Q: The target is TonB from Erythrobacteraceae, an energy transducer that powers transport across the outer membrane.

Its sequence is VPSGAMNCTVTLMRSAPLQRAPPPPPPSVPPTQAQPRNAAEWITTSDYRPSWVSREYTGTVTVSLNVGANGRVAGCNVTGGSAPQELKDASCRLIERRARFNAATRNGDDVAGTYTTSIRWQLPD

The starting minibinder, of 86 residues, is EKEEKKRFERILRKVEENFDPDIPTIFLFLIKGFYIAVFMDNNVVEVYMPELGIKVKAYPSSSISIPEALKKAFELAFEKYKEKRR

Computed backbone of the complex, before any changes:
């Protein structure tokens, strides 16, 4: 027989008042920002096209990334840089495909976040 | 050997000269015969040479500055490079 006190538990417990009573203490886990796991590996030698070598394409690409709670890049936006457009476009395509992150966290849970980084494409002297 | 060490030192200097602690940065150096990628932020320095299978990391801390970690990462990479060349 279910007692009329299904919401009332053990007499020494104030579970029914606690179900309506003060919230649990604030979480003690500090938030974290997204951190890349493999940034040096996002771009390799095969990605720099021969036509870019002959044209001596160099420069910087600054990007803003939307990093999902799963640690994958959900979007990549070029926000600046001196590099030719082909390098800017390639930077985002390669990052979207290859980047893996430890996602940002809030209250210990993975959440979406943003991450800004700069890529410097350089030729040797 | 000396020529290759000087190449590593020139690359290290370029990273040192262009590092901005406010923006994590990937440096891509297209060097004849091998490729070097360097990633730096406030938490890690990574050096990757995929053609030789070299990956190294060094970690800044309260006792190791970012420039010191960068130098350590390059030292480790060059030691592995020498082992691959034997």
């Amino acid at each position: 027989v279910p007692s009329g006190a299904m919401n009332c538990t053990v007499t020494l417990m104030r579970s029914a008042p606690l179900q309506r009573a003060p919230p649990p203490p604030p979480p003690s886990v500090p938030p974290t920002q997204a951190q890349p796991r493999n940034a040096a590996e996002w771009i390799t030698t095969s990605d720099y096209r021969p036509s870019w070598v002959s044209r001596e394409y160099t420069g910087t690409v600054t990007v803003s990334l939307n990093v999902g709670a799963n640690g994958r890049v959900a979007g990549c936006n070029v926000t600046g840089g001196s590099a030719p457009q082909e390098l800017k476009d390639a930077s985002c395509r390669l990052i979207e495909r290859r980047a893996r992150f430890n996602a940002a966290t809030r209250n210990g849970d993975d959440v979406a976040g943003t991450y800004t980084t700069s890529i410097r494409w350089q030729l040797p002297d | 050997e000396k020529e290759e060490k000087k190449r590593f030192e020139r690359i290290l200097r370029k990273v040192e000269e262009n590092f901005d602690p406010d923006i994590p940065t990937i440096f891509l150096f297209l060097i004849k015969g091998f490729y070097i990628a360097v990633f730096m932020d406030n938490n890690v320095v990574e050096v990757y040479m995929p053609e030789l299978g070299i990956k190294v990391k060094a970690y800044p801390s309260s006792s190791i500055s970012i420039p010191e970690a960068l130098k350590k990462a390059f030292e480790l990479a060059f030691e592995k490079y020498k082992e691959k060349r034997r």

What is the site?

A: The binder's first strand pairs with the target's backbone from Ser118 to Gln122, while its sheet covers the target's helical stretch from Ala39 to Ser46. All structures and effects on binding here are a prediction model's presumably reasonable guesses, not measurements.

Q: In the model, do T25D, A37M, N43Q and K57W together tighten or loosen the complex?

A: They loosen the modelled complex greatly, so the start remains our reference, the best design so far. Binder Thr25 originally rests against target Ser118 and Arg120, and binder Ala37 against target Ala40; the other two positions hardly participate. The variant has no reliable placement, and no single substitution can be blamed.

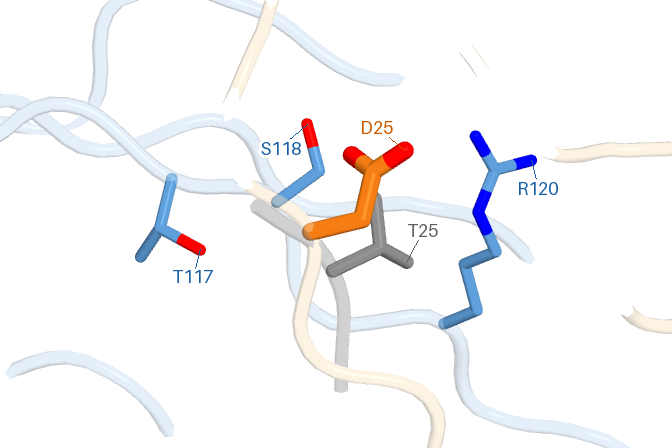
T25D near target Thr117, Ser118 and Arg120, with the old side chain gray, the new one orange and target residues blue. Each close-up shows one of several predicted models, with close polar atoms joined by dashes; some don't hold up in repeat predictions, and the text doesn't count them.

Q: Is A37T with P50D a help, a hindrance or neither?

A: A predicted hindrance. Binder Thr37 still meets target Ala40, and Asp50, replacing a proline with no stable contact, only grazes target Thr44 and Ser46. Binder Tyr35 loses its hydrogen bond to the backbone of target Ile43, perhaps because the branched threonine shifts the sheet.

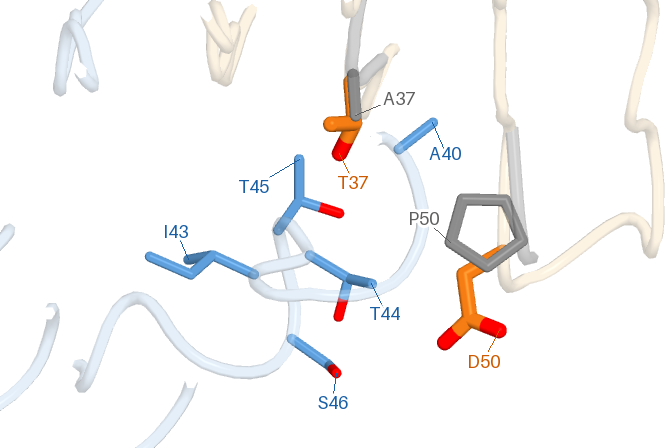
A37T and P50D near target Ala40, Thr44 and Ser46.

Q: Does L28A with A37T weaken or strengthen the binder's grip?

A: It sharply weakens the predicted grip. Binder Leu28 nestles against target Ile43, Ile119 and Trp121; alanine keeps the backbone hydrogen bonds but loses that packing. Binder Thr37 still touches target Ala40. Uncovering the hydrophobic patch is probably costly, though the threonine may contribute.

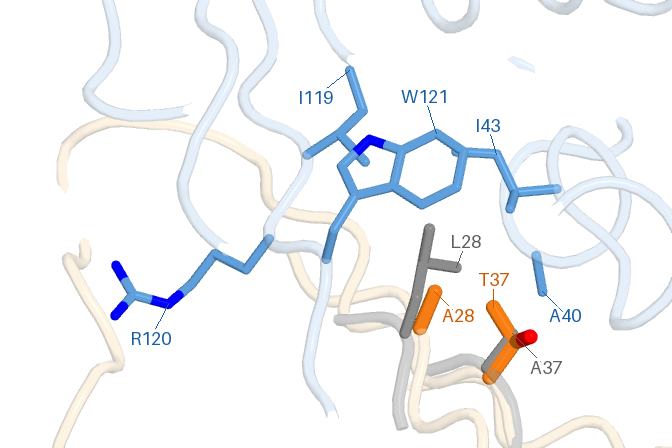
L28A and A37T near target Ala40, Ile43, Ile119 and Trp121.

Q: Might the design with F27Y and P50D bind more poorly?

A: No, it is predicted to bind better and becomes the reference. Binder Tyr27 lies against target Arg120 as phenylalanine does. Binder Asp50 now reaches target Thr44 and Thr45, hydrogen-bonding to the latter's side chain and backbone. That polar anchor plausibly helps, but neither substitution is isolated here.

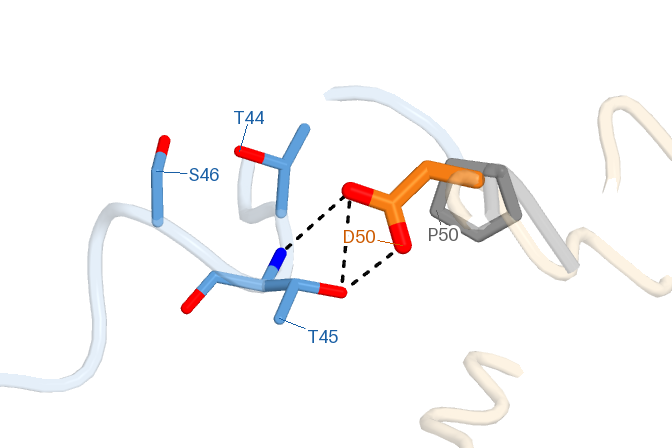
P50D near target Thr44, Thr45 and Ser46.

Q: Do F29I, L30M, A37T and K55F tighten or loosen that complex?

A: They tighten it in the model, and all four carry forward into the new reference. Binder Met30 keeps leucine's contact with target Tyr48, adds target Thr45 and Pro124, and moves its backbone pairing from target Gln122 to Asp125. Binder Ile29 largely lets go of target Gln122, while Thr37 adds target Thr44. Binder Phe55 trades lysine's salt bridge with target Glu41 for packing against target Asn38 and Ala40. The credit cannot be divided, but A37T evidently fits this combination.

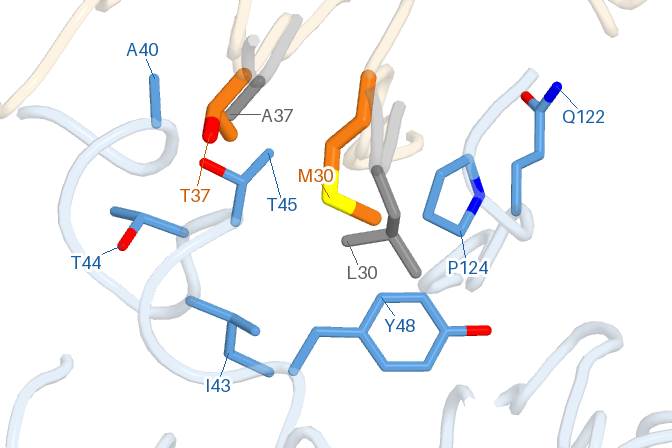
L30M and A37T near target Ala40, Thr44, Thr45, Tyr48 and Pro124.

Q: What is the verdict on D50Y with K57Q: help or hindrance?

A: Neither, really; predicted binding is similar and the reference stays. Binder Tyr50 leans on target Thr44 and Ser46, where aspartate makes hydrogen bonds, so packing may compensate. Binder Gln57 preserves lysine's hydrogen bond to target Asn38.

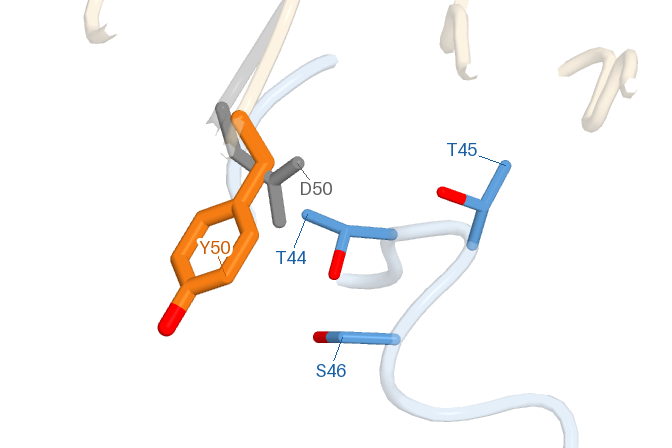
D50Y near target Thr44, Thr45 and Ser46.

Q: Do P24A, L28W, T37V and E46K weaken or strengthen the grip?

A: They weaken it severely in the prediction, leaving no dependable binding arrangement. In the reference, binder Pro24 meets target Tyr115, Leu28 and Thr37 flank target Thr44, and Glu46 hydrogen-bonds to the target backbone at Ala39 and Ala40. Tryptophan may be too bulky, and lysine's side chain cannot accept hydrogen bonds as glutamate's does.

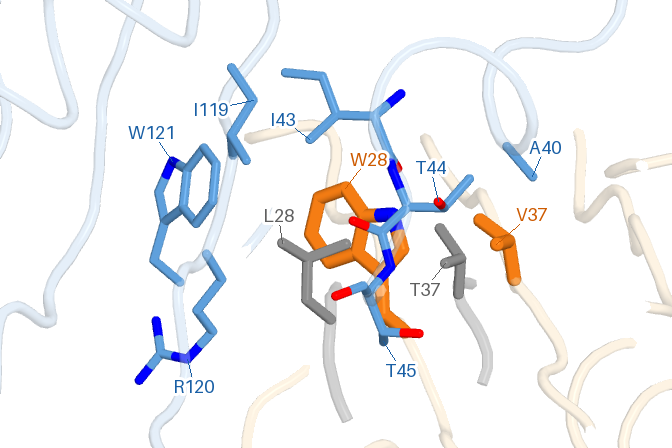
L28W and T37V laid onto the reference pose, near target Ile43, Thr44 and Trp121.

Q: Would I29A with T37K be expected to bind more poorly?

A: Yes, far poorer binding is expected, and the binder's placement becomes uncertain. Binder Ile29 only brushes the target, whereas Thr37 sits against target Ala40 and Thr44. A long, charged lysine probably fits badly there, although alanine could also destabilize the strand.

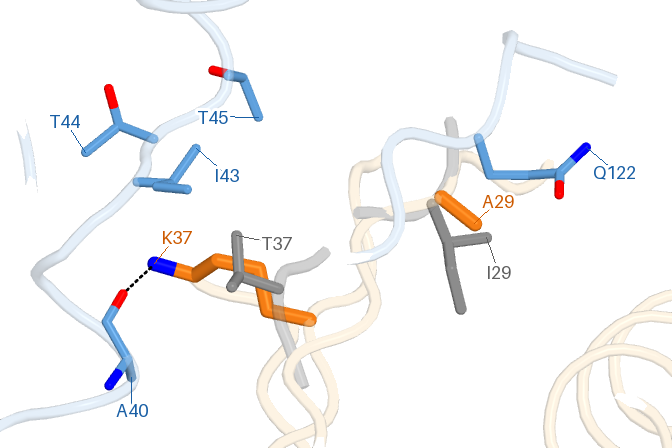
T37K and I29A near target Ala40, Thr44 and Gln122.

Q: Does R10L with Y27F tighten or loosen the complex?

A: Neither; the modelled complex is about as tight, and the reference stands. Binder Leu10 gives up arginine's salt bridge with target Asp125, while Phe27 still lies against target Arg120. Both that bridge and the tyrosine hydroxyl appear dispensable.

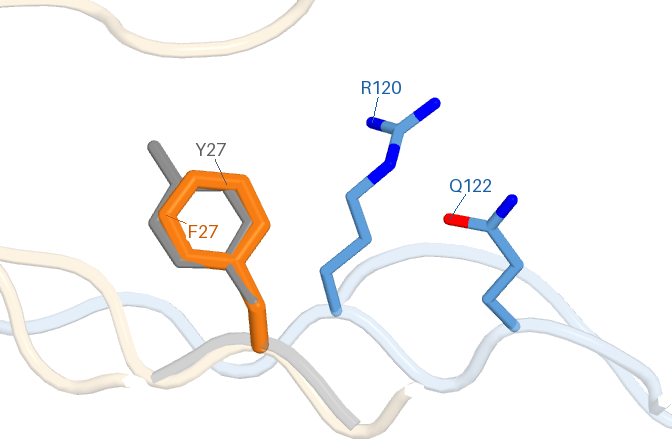
Y27F near target Arg120 and Gln122.

Q: Is I23L with Y27R a help or a hindrance?

A: A major predicted hindrance, with no trustworthy pose. Binder Ile23 normally covers target Thr116 to Ser118, and Tyr27 offers its ring to target Arg120. An arginine there may bring charge repulsion, though leucine's different branching could matter too.

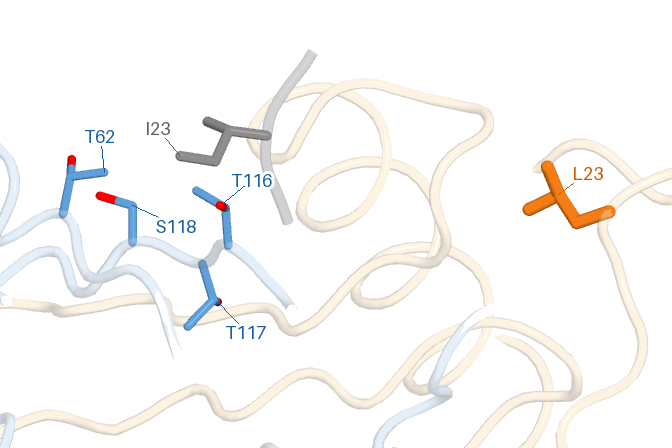
I23L laid onto the reference pose, near target Thr116, Thr117 and Ser118.

Q: Do K14E, I29P, E46D and F55I weaken or strengthen the grip?

A: They weaken the computed grip greatly. Binder Glu14 loses lysine's salt bridge with target Asp125. The shorter binder Asp46 loses the hydrogen bonds to target Ala39 and Ala40, and Ile55 loses the ring's packing against target Asn38 and Ala40. Binder position 29 stays peripheral, but proline may distort its strand.

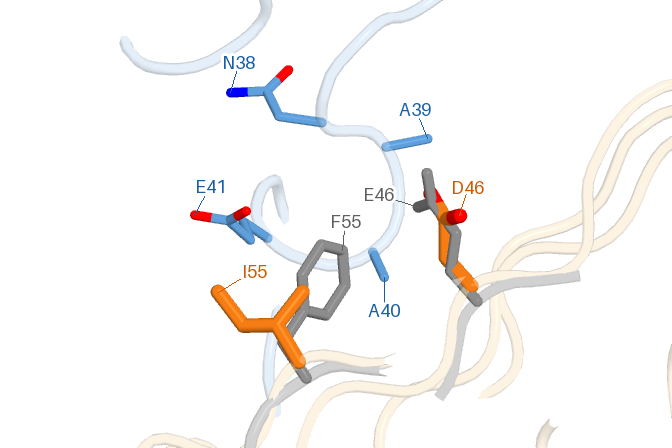
E46D and F55I near target Asn38, Ala39, Ala40 and Glu41.

Q: Might I29T with F39R bind more poorly?

A: Yes, much more poorly, by prediction. Binder Phe39 covers target Pro36, Ala39 and Ala40, whereas arginine retains only the proline contact, suggesting that charge suits this nonpolar patch badly. Binder Thr29 gains a hydrogen bond to the backbone of target Gln122, but Met30 loses hold of target Tyr48 and Asp125.

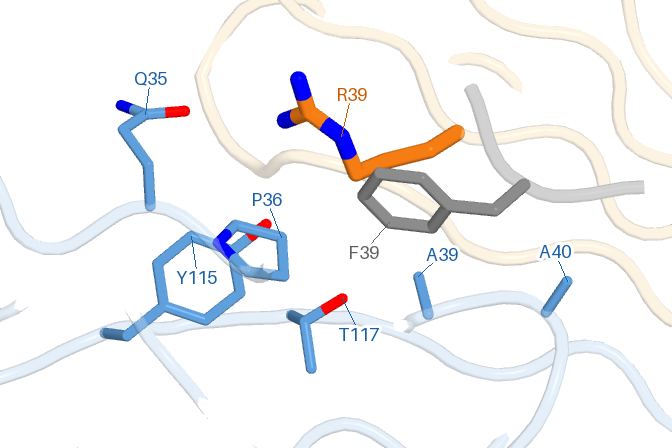
F39R near target Pro36, Ala39 and Ala40.

Q: Is the complex tighter or looser with N18D and F39H?

A: Far looser in the model, even though binder Asp18 turns a hydrogen bond with target Arg120 into a salt bridge. Binder His39 loses contact with target Pro36, and Glu46 loses its hydrogen bond to target Ala39. Histidine's smaller, more polar ring probably covers this patch less well, though it is not tested alone.

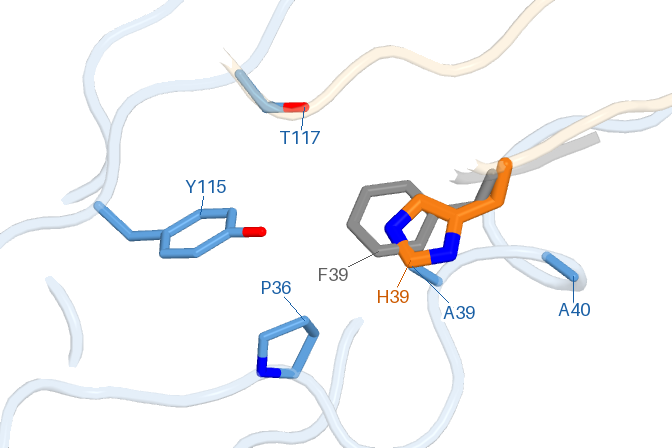
F39H near target Pro36, Ala39 and Ala40.

Q: Do L28S and F55Y help or hinder?

A: They hinder predicted binding badly, and no clear pose emerges. Binder Tyr55 retains a ring like the one facing target Asn38 and Ala40, whereas Ser28 removes the hydrophobic bulk against target Ile43 and Trp121. Serine is the likelier cause, echoing the L28A design.

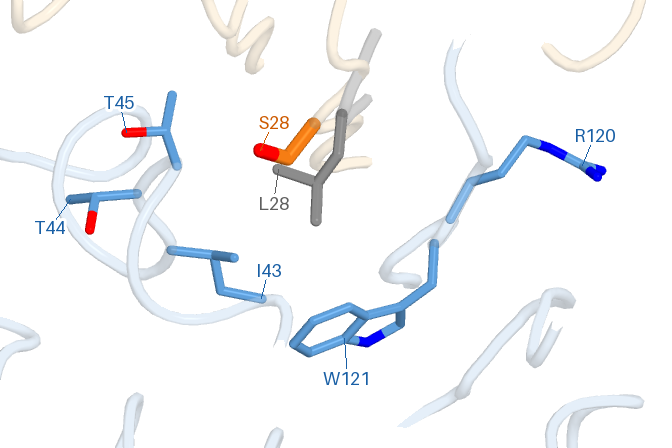
L28S near target Ile43, Thr44 and Trp121.

Q: Is the grip weaker or stronger with I23Q, D41L, E46F and D50S?

A: Much weaker in the model, which cannot place the binder reliably. Binder Asp41 is marginal to the interface, but Ile23 packs along target Thr116 to Ser118, and binder Glu46 and Asp50 hydrogen-bond to the target's helical stretch. Changing those supports together may be too much, especially as phenylalanine cannot replace glutamate's hydrogen bonds.

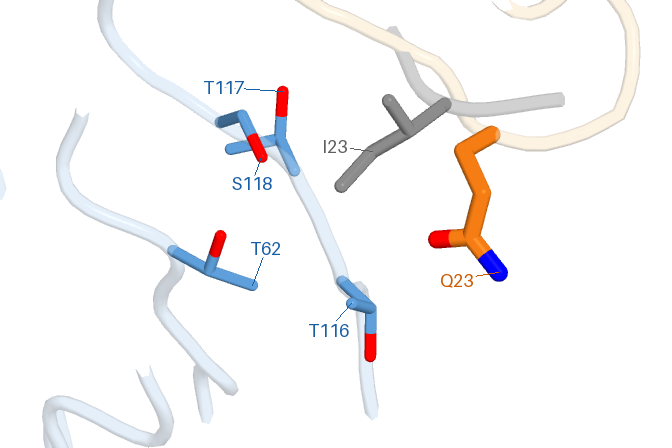
I23Q near target Thr116, Thr117 and Ser118.

Q: Should I expect poorer binding from I26R, N43G, D50M and F55E?

A: Yes, far poorer binding is predicted, without a settled pose. Binder Ile26 sits against target Trp42 and Ile119, a hydrophobic spot likely to resist arginine. The other substitutions remove side chains that hydrogen-bond to target Gln35, Thr44 and Ser46 or lie against target Asn38 and Ala40.

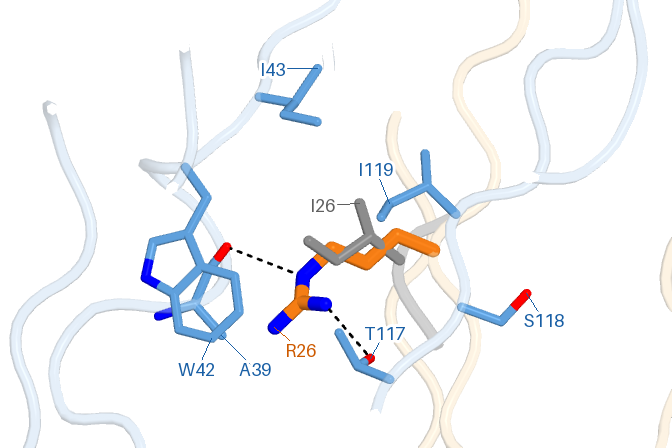
I26R near target Trp42 and Ile119.

Q: Do P24V, N43D, Y48S and D50Y tighten or loosen the complex?

A: They loosen the modelled complex drastically, leaving its geometry uncertain. Binder Pro24 normally meets target Tyr115 where strand pairing begins, and binder Asn43 hydrogen-bonds to target Gln35. The binder's own Tyr48 covers target Ala40, Glu41 and Thr44. Since D50Y is tolerated in an earlier design, losing proline's rigidity or tyrosine's broad ring seems a likelier explanation.

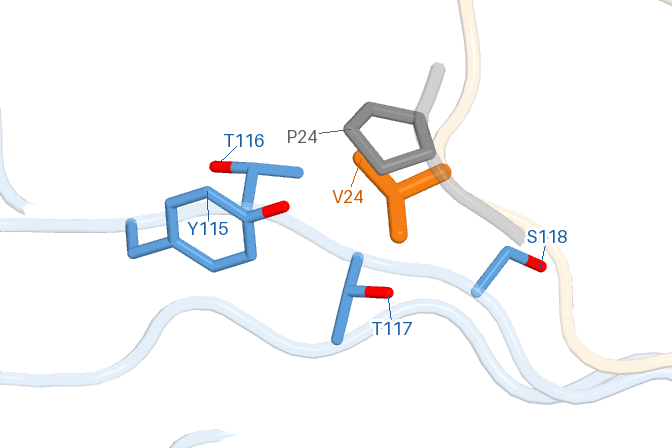
P24V laid onto the reference pose, near target Tyr115, Thr117 and Ser118.

Q: Which design is best overall?

A: The predictions favor the one carrying F27Y, F29I, L30M, A37T, P50D and K55F: EKEEKKRFERILRKVEENFDPDIPTIYLIMIKGFYITVFMDNNVVEVYMDELGIFVKAYPSSSISIPEALKKAFELAFEKYKEKRR

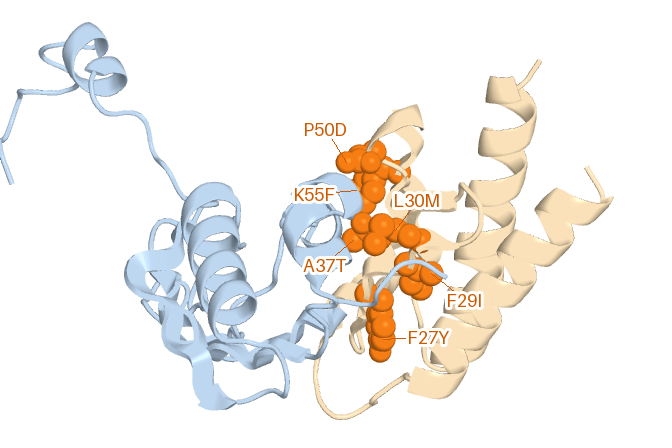
The final complex, with the target pale blue, the binder pale orange and side chains that differ from the start as orange spheres.

Q: What does this target want from a binder?

A: The predictions favor a strand paired along target Ser118 to Arg120, entered through binder Ile23 and Pro24. That strand presents hydrophobic Ile26, Leu28 and Met30, with an aromatic ring at 27. Across the rest of the binder's sheet, they favor a small residue at 37, rings at 39, 48 and 55, and Glu46 to accept hydrogen bonds from the target backbone. At binder position 50, either aspartate or tyrosine can engage target Thr44 and Ser46.

Because the substitutions come in groups, these preferences are inferences. On the binder, the predictions argue against shrinking or greatly enlarging Leu28, making position 39 polar, putting proline within the pairing strand, and placing positive charge at 26, 27, 37 or 46.